Scientist: A histidine sits at one end of a largely hydrophobic, helical site on our target, a bacterial carboxymuconolactone decarboxylase family protein.

The target sequence is: MNNRYATHTQALIDAVLNSPGETDPGLRHAVEARSAQLSGRPSQHAGHVPQELVPYLKKVALHAYRTTDNDFEALRGVGYSEDEIFELTLSAALGAGMARLECGLAALKGGQDAASED

The starting 63-residue minibinder is: SDIDIFKDILEAAKQVIENQSDPKLKKKYLKKIKKIMLKSAKDPELRKKVEELFEEILGDLSN

The predicted pose of the binder on its target:
């Protein structure tokens, strides 16, 4: 049992990244890693993400309120289905959210609590 | 915390979903994300908090 994250966070990670779906889990992991890197996770190698996804992943990770129908249509135009886009969107949101929480916790520990945990 | 990551994902999902014009797509995505969130919240107390958070953040879209 991995206790680095709380049990429910790990279950969420598994559900988003590892569950059977329309996208390959390897792609979902790469998307999560790239989104985390974009959102401030230090020097972790992001997996190979197809170049056509990068503009969309930046929006979801950094500026989700700016997404539009055109973003979806661009991805559909290169062959991604609605279900694949959903899965990649959640993977990007997970990576960005995890990275932001990690960065926020690190800032709090540096100013309030000297404990050094990643 | 667990609830903070659930919140971040729901807020990002809300922003993406509400920007889509197709109401059938919106309903499909809302159903899918709720299922994932509740499945991941295995503790009954956390599940209740996640349901409350889902209604707070995405409730407008599910009505």

How do they meet?

Colleague: Every structure and binding effect here is computed, not measured. The binder's first two helices lie across target L12, F72, F86, L90 and L94. The loop after its second helix meets that histidine, H8, while the target's acidic E82 and D83 mark the far end.

Scientist: The first step changes the binder by I9V. Does that leave affinity intact?

Colleague: Predicted affinity actually increases. In the first helix, isoleucine touches target L12 and L94, whereas valine sits against A93 and L94. Binder A12 also reaches target A93, so the smaller side chain may let the helix settle closer. I9V enters the parent sequence, the best design so far, on which each step builds.

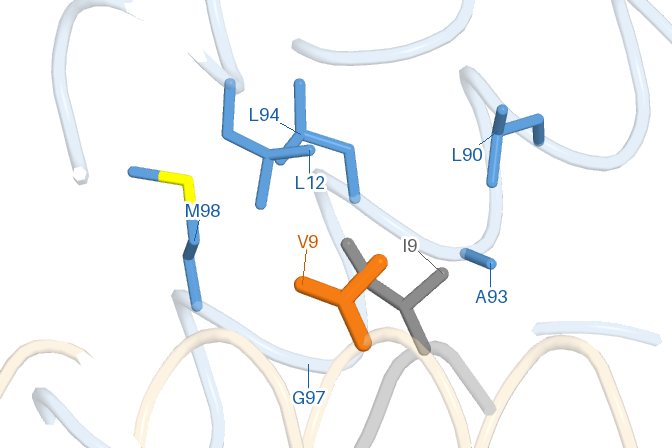
I9V near target L12, A93 and L94, with the old side chain gray, the new one orange and target residues blue. Throughout, dashed lines are the polar contacts of just the one model drawn; some don't hold up in repeat predictions, and the text doesn't count them.

Scientist: Does S40A make the association less stable?

Colleague: Yes, the modelled association weakens. At the end of the second helix, alanine still touches target A11 and L12, but the backbone hydrogen bond to target H8 disappears. Alanine has the same backbone, which suggests a shift in placement. S40 stays.

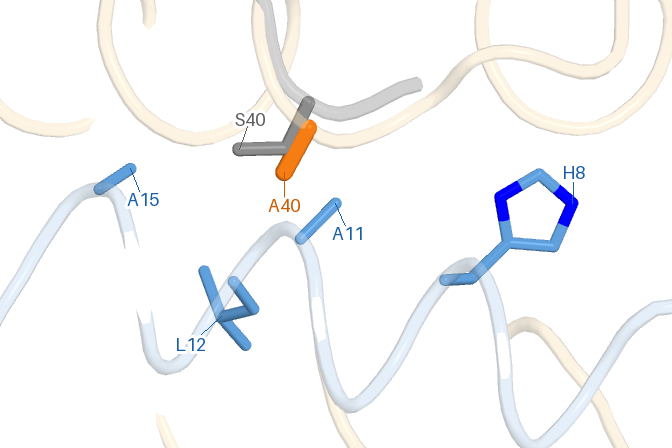
S40A beside target H8, A11 and L12.

Scientist: Is D43A harmful or helpful to the complex?

Colleague: Neither; it is predicted to be roughly neutral. This loop aspartate forms a salt bridge with target R4 and rests against H8, which alanine only grazes. The bridge seems dispensable, but with no gain the parent sequence keeps D43.

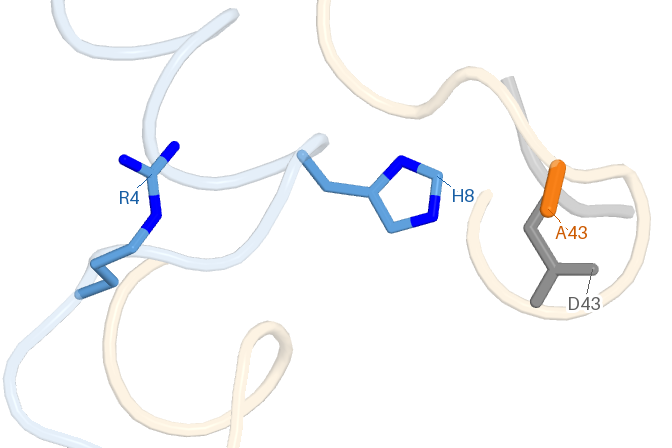
D43A with target R4 and H8.

Scientist: How would you evaluate the effect of S40H on affinity?

Colleague: Computed affinity decreases sharply. Histidine leaves serine's place by target H8, A11 and L12, instead touching A15 and hydrogen bonding to S19. The neighboring binder loop loses contacts too, so the ring probably cannot fit where serine does. The change is dropped.

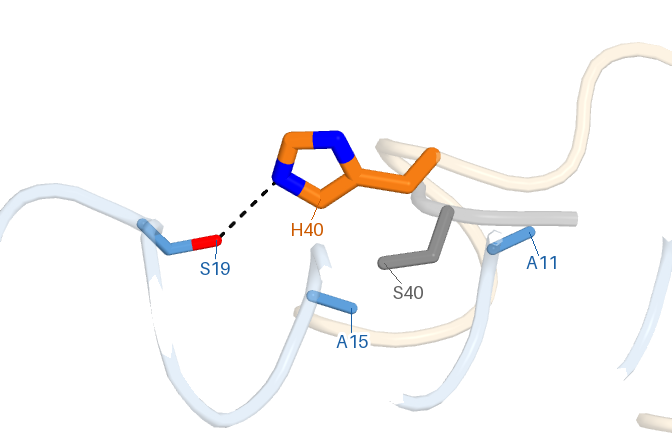
S40H near target A11, A15 and S19, with the old binder laid onto the new pose.

Scientist: Do L25Y and K28L together leave affinity intact?

Colleague: Yes, expected affinity holds. Early in the second helix, tyrosine keeps leucine's contact with target E82 but not F72, and L28 gives up the lysine's salt bridges to target E82 and D83. New contacts elsewhere, including binder D8 with target R100, may compensate. Neither change is kept.

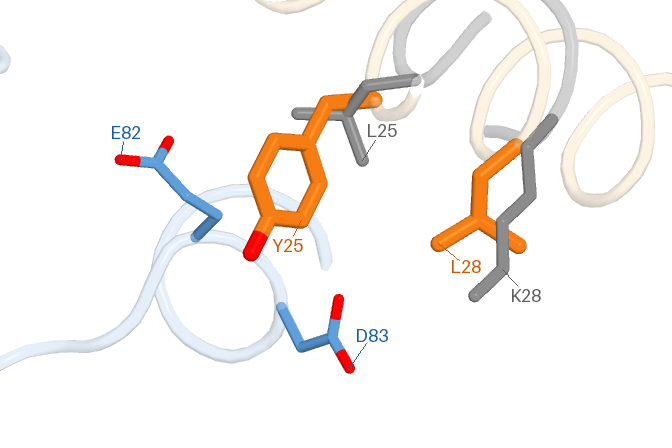
L25Y and K28L by target E82 and D83, with the old binder superimposed on the new pose.

Scientist: Do D2N, Q20G, K27E and Y29L destabilize the association?

Colleague: Yes, greatly, in the prediction. Binder residue 2 moves from target Y5 to H8. Glycine loses the loop glutamine's hydrogen bond to the target T68 backbone and its contact with F72. L29 retains target F86 but loses F72 and E82, while residue 27 has no lasting contact either way. No single change can be blamed, and all are discarded.

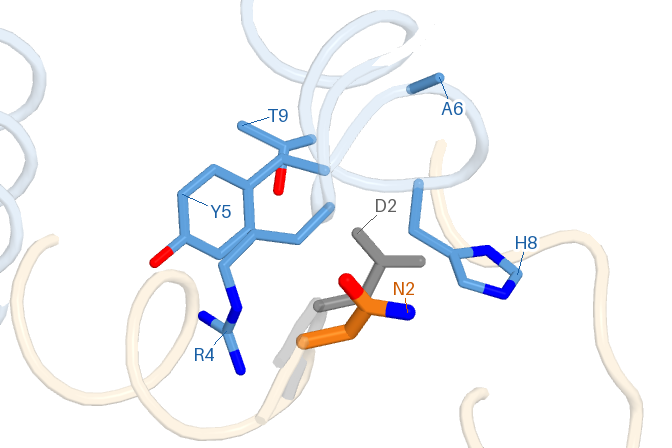
D2N among target Y5, H8 and T9.

Scientist: Is pairing Q20E with L46M harmful or helpful?

Colleague: Helpful, by the prediction. In the third helix, methionine touches target H8 just as leucine does. E20 leaves target T68 and F72 to sit near E82, a like charge, so the local contacts don't explain the gain. Elsewhere, binder D8 bridges to target R100 and binder Q15 bonds to the target Y65 backbone. Both changes join the parent sequence.

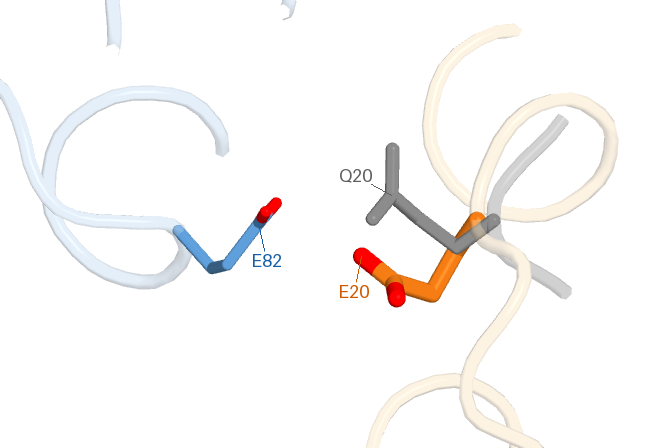
Q20E beside target E82, with the old binder laid onto the new pose.

Scientist: What do I5L and M46L do to affinity?

Colleague: They have no discernible predicted effect. In the first helix, L5 keeps target M98 and trades L101 for L12, L94 and G97, while binder residue 46 still touches target H8. These similar hydrophobic side chains appear acceptable together. The parent sequence stands.

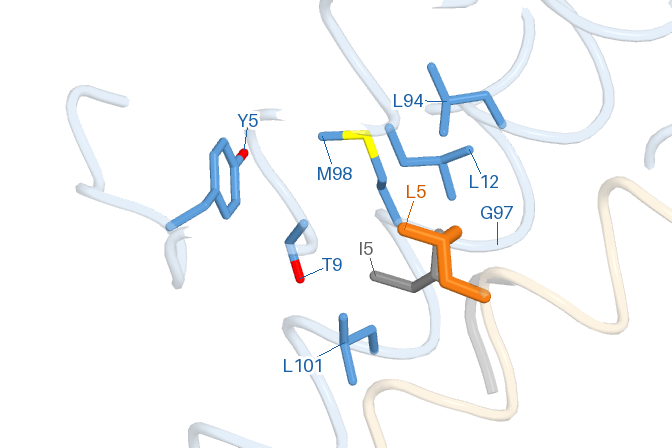
I5L among target L12, L94, G97, M98 and L101.

Scientist: Does affinity survive D8L and K42E intact?

Colleague: No, modelled affinity drops. L8 still lies against target G97 but cannot form a salt bridge with R100. In the binder loop, K42 touches target T7 and A11 and bonds through its backbone to H8, whereas glutamate merely brushes H8. Either loss could matter, and neither change stays.

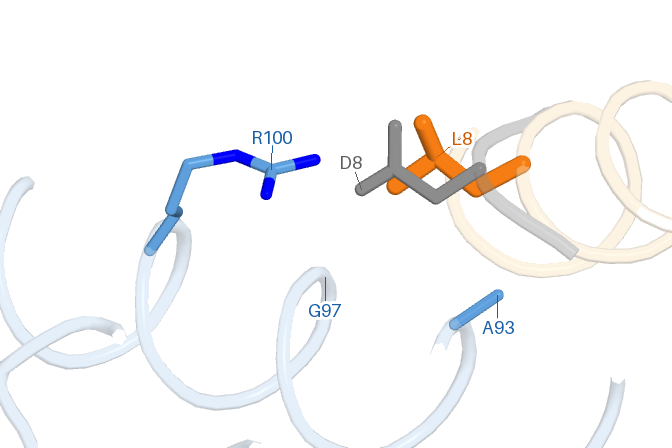
D8L near target A93, G97 and R100.

Scientist: Is the association less stable with D8F, E18K, E20K and I33M?

Colleague: Yes, computed stability falls. F8 replaces the salt bridge to target R100 with packing along G97, R100 and L101. K20 leaves target E82 and pairs with D69, which looks favorable but does not rescue the set. Binder residue 33 keeps target L90, and residue 18 stays off the interface. The set is dropped.

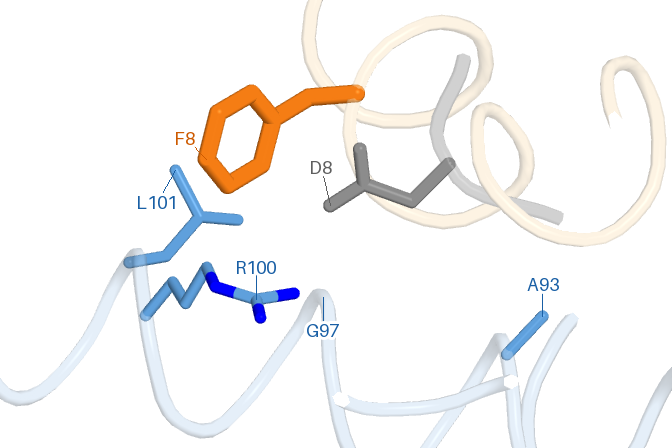
D8F against target G97, R100 and L101.

Scientist: Is S40A harmful or helpful in the current parent sequence?

Colleague: Harmful again, as modelled. Here serine's hydroxyl bonds to the backbone of target L12. Alanine preserves the packing against target A11 and L12 but cannot make that bond, suggesting that smallness alone is insufficient. S40 remains.

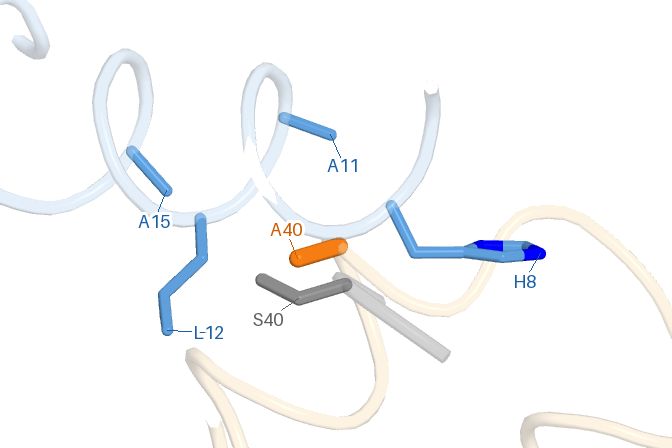
S40A with target H8, A11, L12 and A15.

Scientist: How do I5A and A12M affect affinity?

Colleague: Predicted affinity decreases. A5 keeps target M98 and gains T9 but no longer reaches L101. Binder A12 only skims target T89 and A93, while methionine presses against A93 and R100, and binder D8 loses its salt bridge. Lost packing or crowding along the first helix could be responsible. Neither is retained.

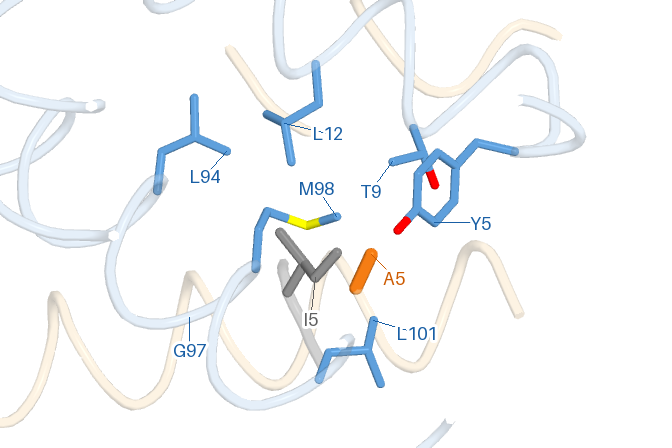
I5A near target T9, M98 and L101.

Scientist: Do L25K and I36D leave affinity intact?

Colleague: Yes, it is predicted to be intact. K25 turns a packing contact with target E82 into a salt bridge. Farther along the second helix, aspartate touches target A15 as isoleucine does, perhaps keeping its charge exposed to water. The parent sequence is unchanged.

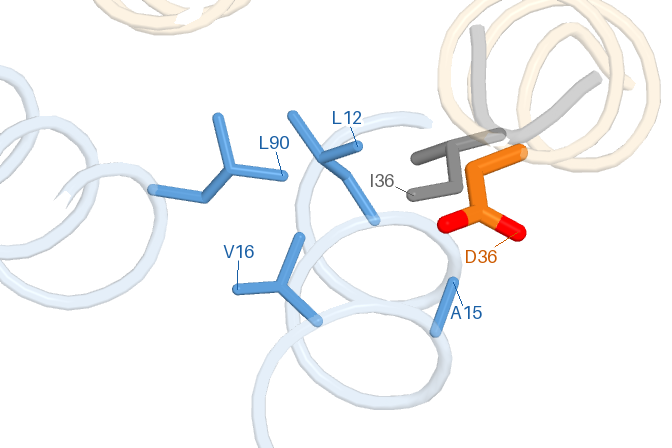
I36D beside target A15, V16 and L90.

Scientist: Does Y29L alone make the association less stable?

Colleague: No, modelled stability is about the same. Tyrosine hydrogen bonds to target E82 and D83 and leans on F86. Leucine keeps only F86, which binder A13 and I17 now also touch. Covering that ring may matter more than the polar bonds. Y29 stays.

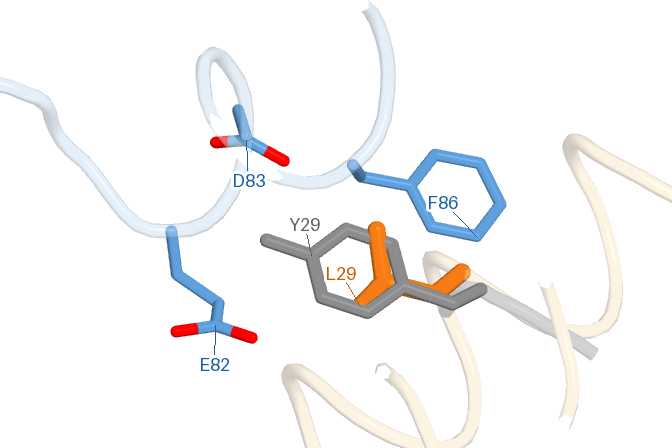
Y29L with target E82, D83 and F86.

Scientist: Are F6M, D8F, I36V and S40Y harmful or helpful together?

Colleague: Very harmful, the prediction says. M6 keeps target L12 but loses H8, F8 forfeits the bridge to target R100, and V36 still meets target A15. Y40 loses serine's bond to the target L12 backbone, and nearby binder K42 loses its hold. That echoes S40H, though this step doesn't isolate the tyrosine. All are discarded.

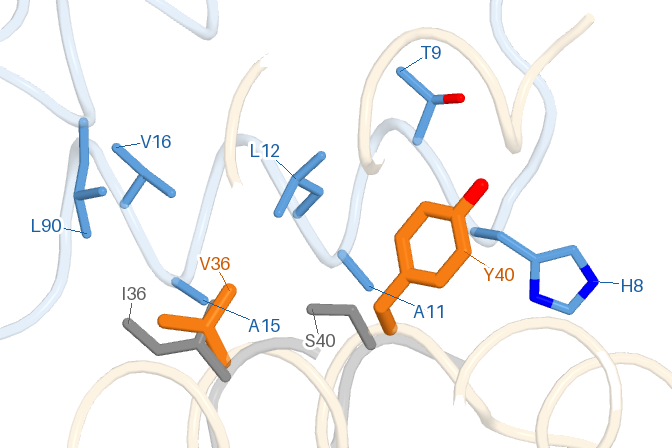
S40Y and I36V near target H8, A11, L12 and A15.

Scientist: What is the effect of D2E, D8S, Q15M and I36M on affinity?

Colleague: Computed affinity increases. E2 keeps the hydrogen bond to target T9 and also reaches its backbone, A6 and H8. S8 exchanges the target R100 bridge for a bond to the A93 backbone. M15 moves from target Y65 and R66 onto T67 and F72, and M36 extends beyond target A15 to V16 and L90. The flexible methionines plausibly bury more hydrophobic surface, but the credit belongs to the set, which enters the parent sequence.

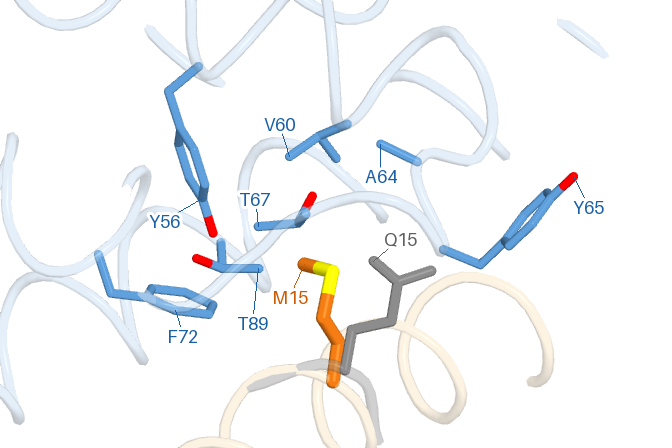
Q15M among target Y65, T67 and F72.

Scientist: Is affinity intact after S8D and N19H?

Colleague: Yes, expected affinity is intact. D8 gives up the target A93 backbone bond and regains G97 and the R100 bridge. At the end of the first helix, H19 keeps asparagine's contact with target F72 and adds a hydrogen bond to D69. These arrangements seem comparable, and neither change is adopted.

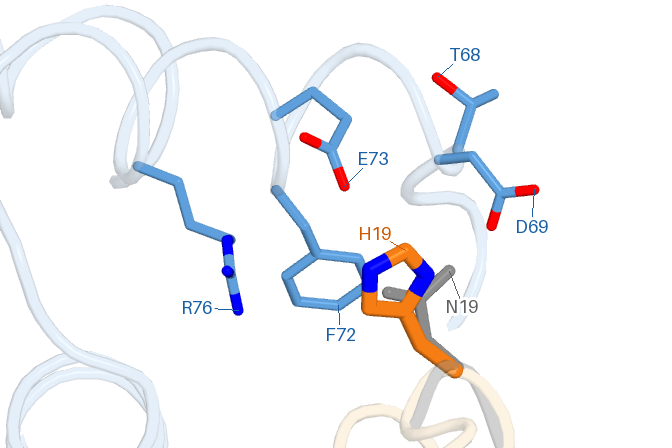
N19H beside target D69 and F72.

Scientist: Do E2A and I5F make the association less stable?

Colleague: Yes, much less stable in the model. A2 touches target Y5 and loses glutamate's hydrogen bonds to T9. F5 leaves target L101 and spreads over T9, L12, I13, L94, G97 and M98. Binder S8 and M15 both lose contacts, so the ring may displace the helix, though E2A could also be responsible. Both are dropped.

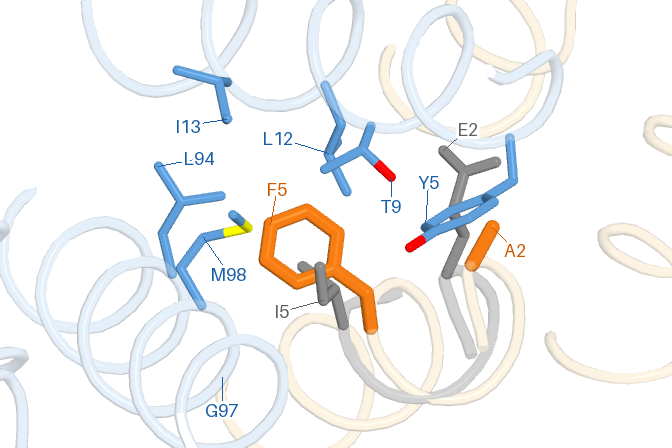
I5F and E2A near target Y5, T9, L12 and M98.

Scientist: Is K28N with Y29V harmful or helpful?

Colleague: It is predicted to be very harmful. N28 loses the salt bridge to target D83, and V29 keeps target F86 but loses E82 and D83. Earlier steps tolerate leucine at either position, so losing both links to the acidic patch may be too much, or these less helix-friendly residues may unsettle the second helix. Neither is kept.

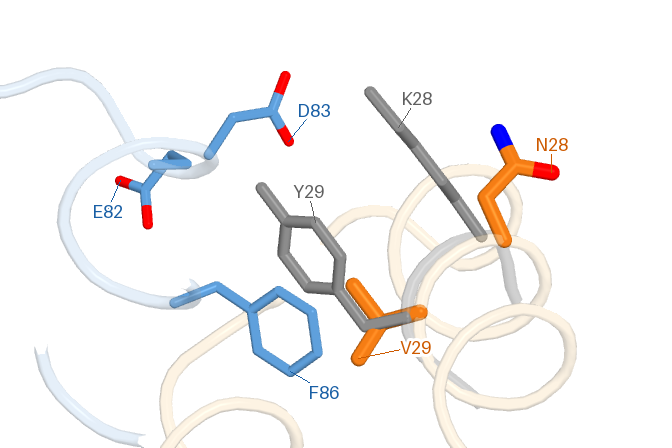
Y29V and K28N by target E82, D83 and F86.

Scientist: Which design comes out best overall?

Colleague: The one carrying D2E, D8S, I9V, Q15M, Q20E, I36M and L46M. It is predicted to bind far better than the start, with a confidently modelled interface.

Its sequence is: SEIDIFKSVLEAAKMVIENESDPKLKKKYLKKIKKMMLKSAKDPEMRKKVEELFEEILGDLSN

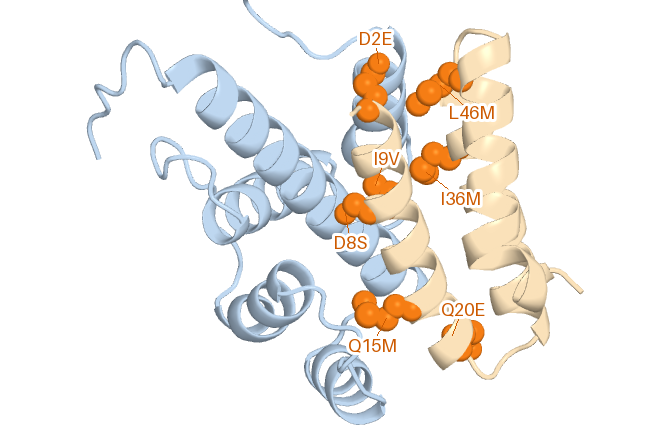
The final complex, with the target pale blue, the binder pale orange and side chains that differ from the start as orange spheres.

Scientist: So what does this target want from a binder?

Colleague: The predictions favor hydrophobic side chains sized to the surface. On the binder, that means valine at 9 against target L90 and L94, isoleucine or leucine at 5 by target M98, and tyrosine or leucine at 29 over target F86. Methionines at 15 and 36 and a hydrogen-bonding glutamate at 2 are favored as part of a group. Binder position 40 prefers serine, small and able to bond to the target backbone, with the K42 loop lying beside target H8. Position 8 accommodates serine or aspartate.

The predictions argue against alanine or a bulky ring at 40. Less certainly, since the changes come in combinations, they disfavor alanine or phenylalanine at 5, hydrophobic residues at 8, glutamate at 42, and giving up the polar contacts of 28 and 29 together.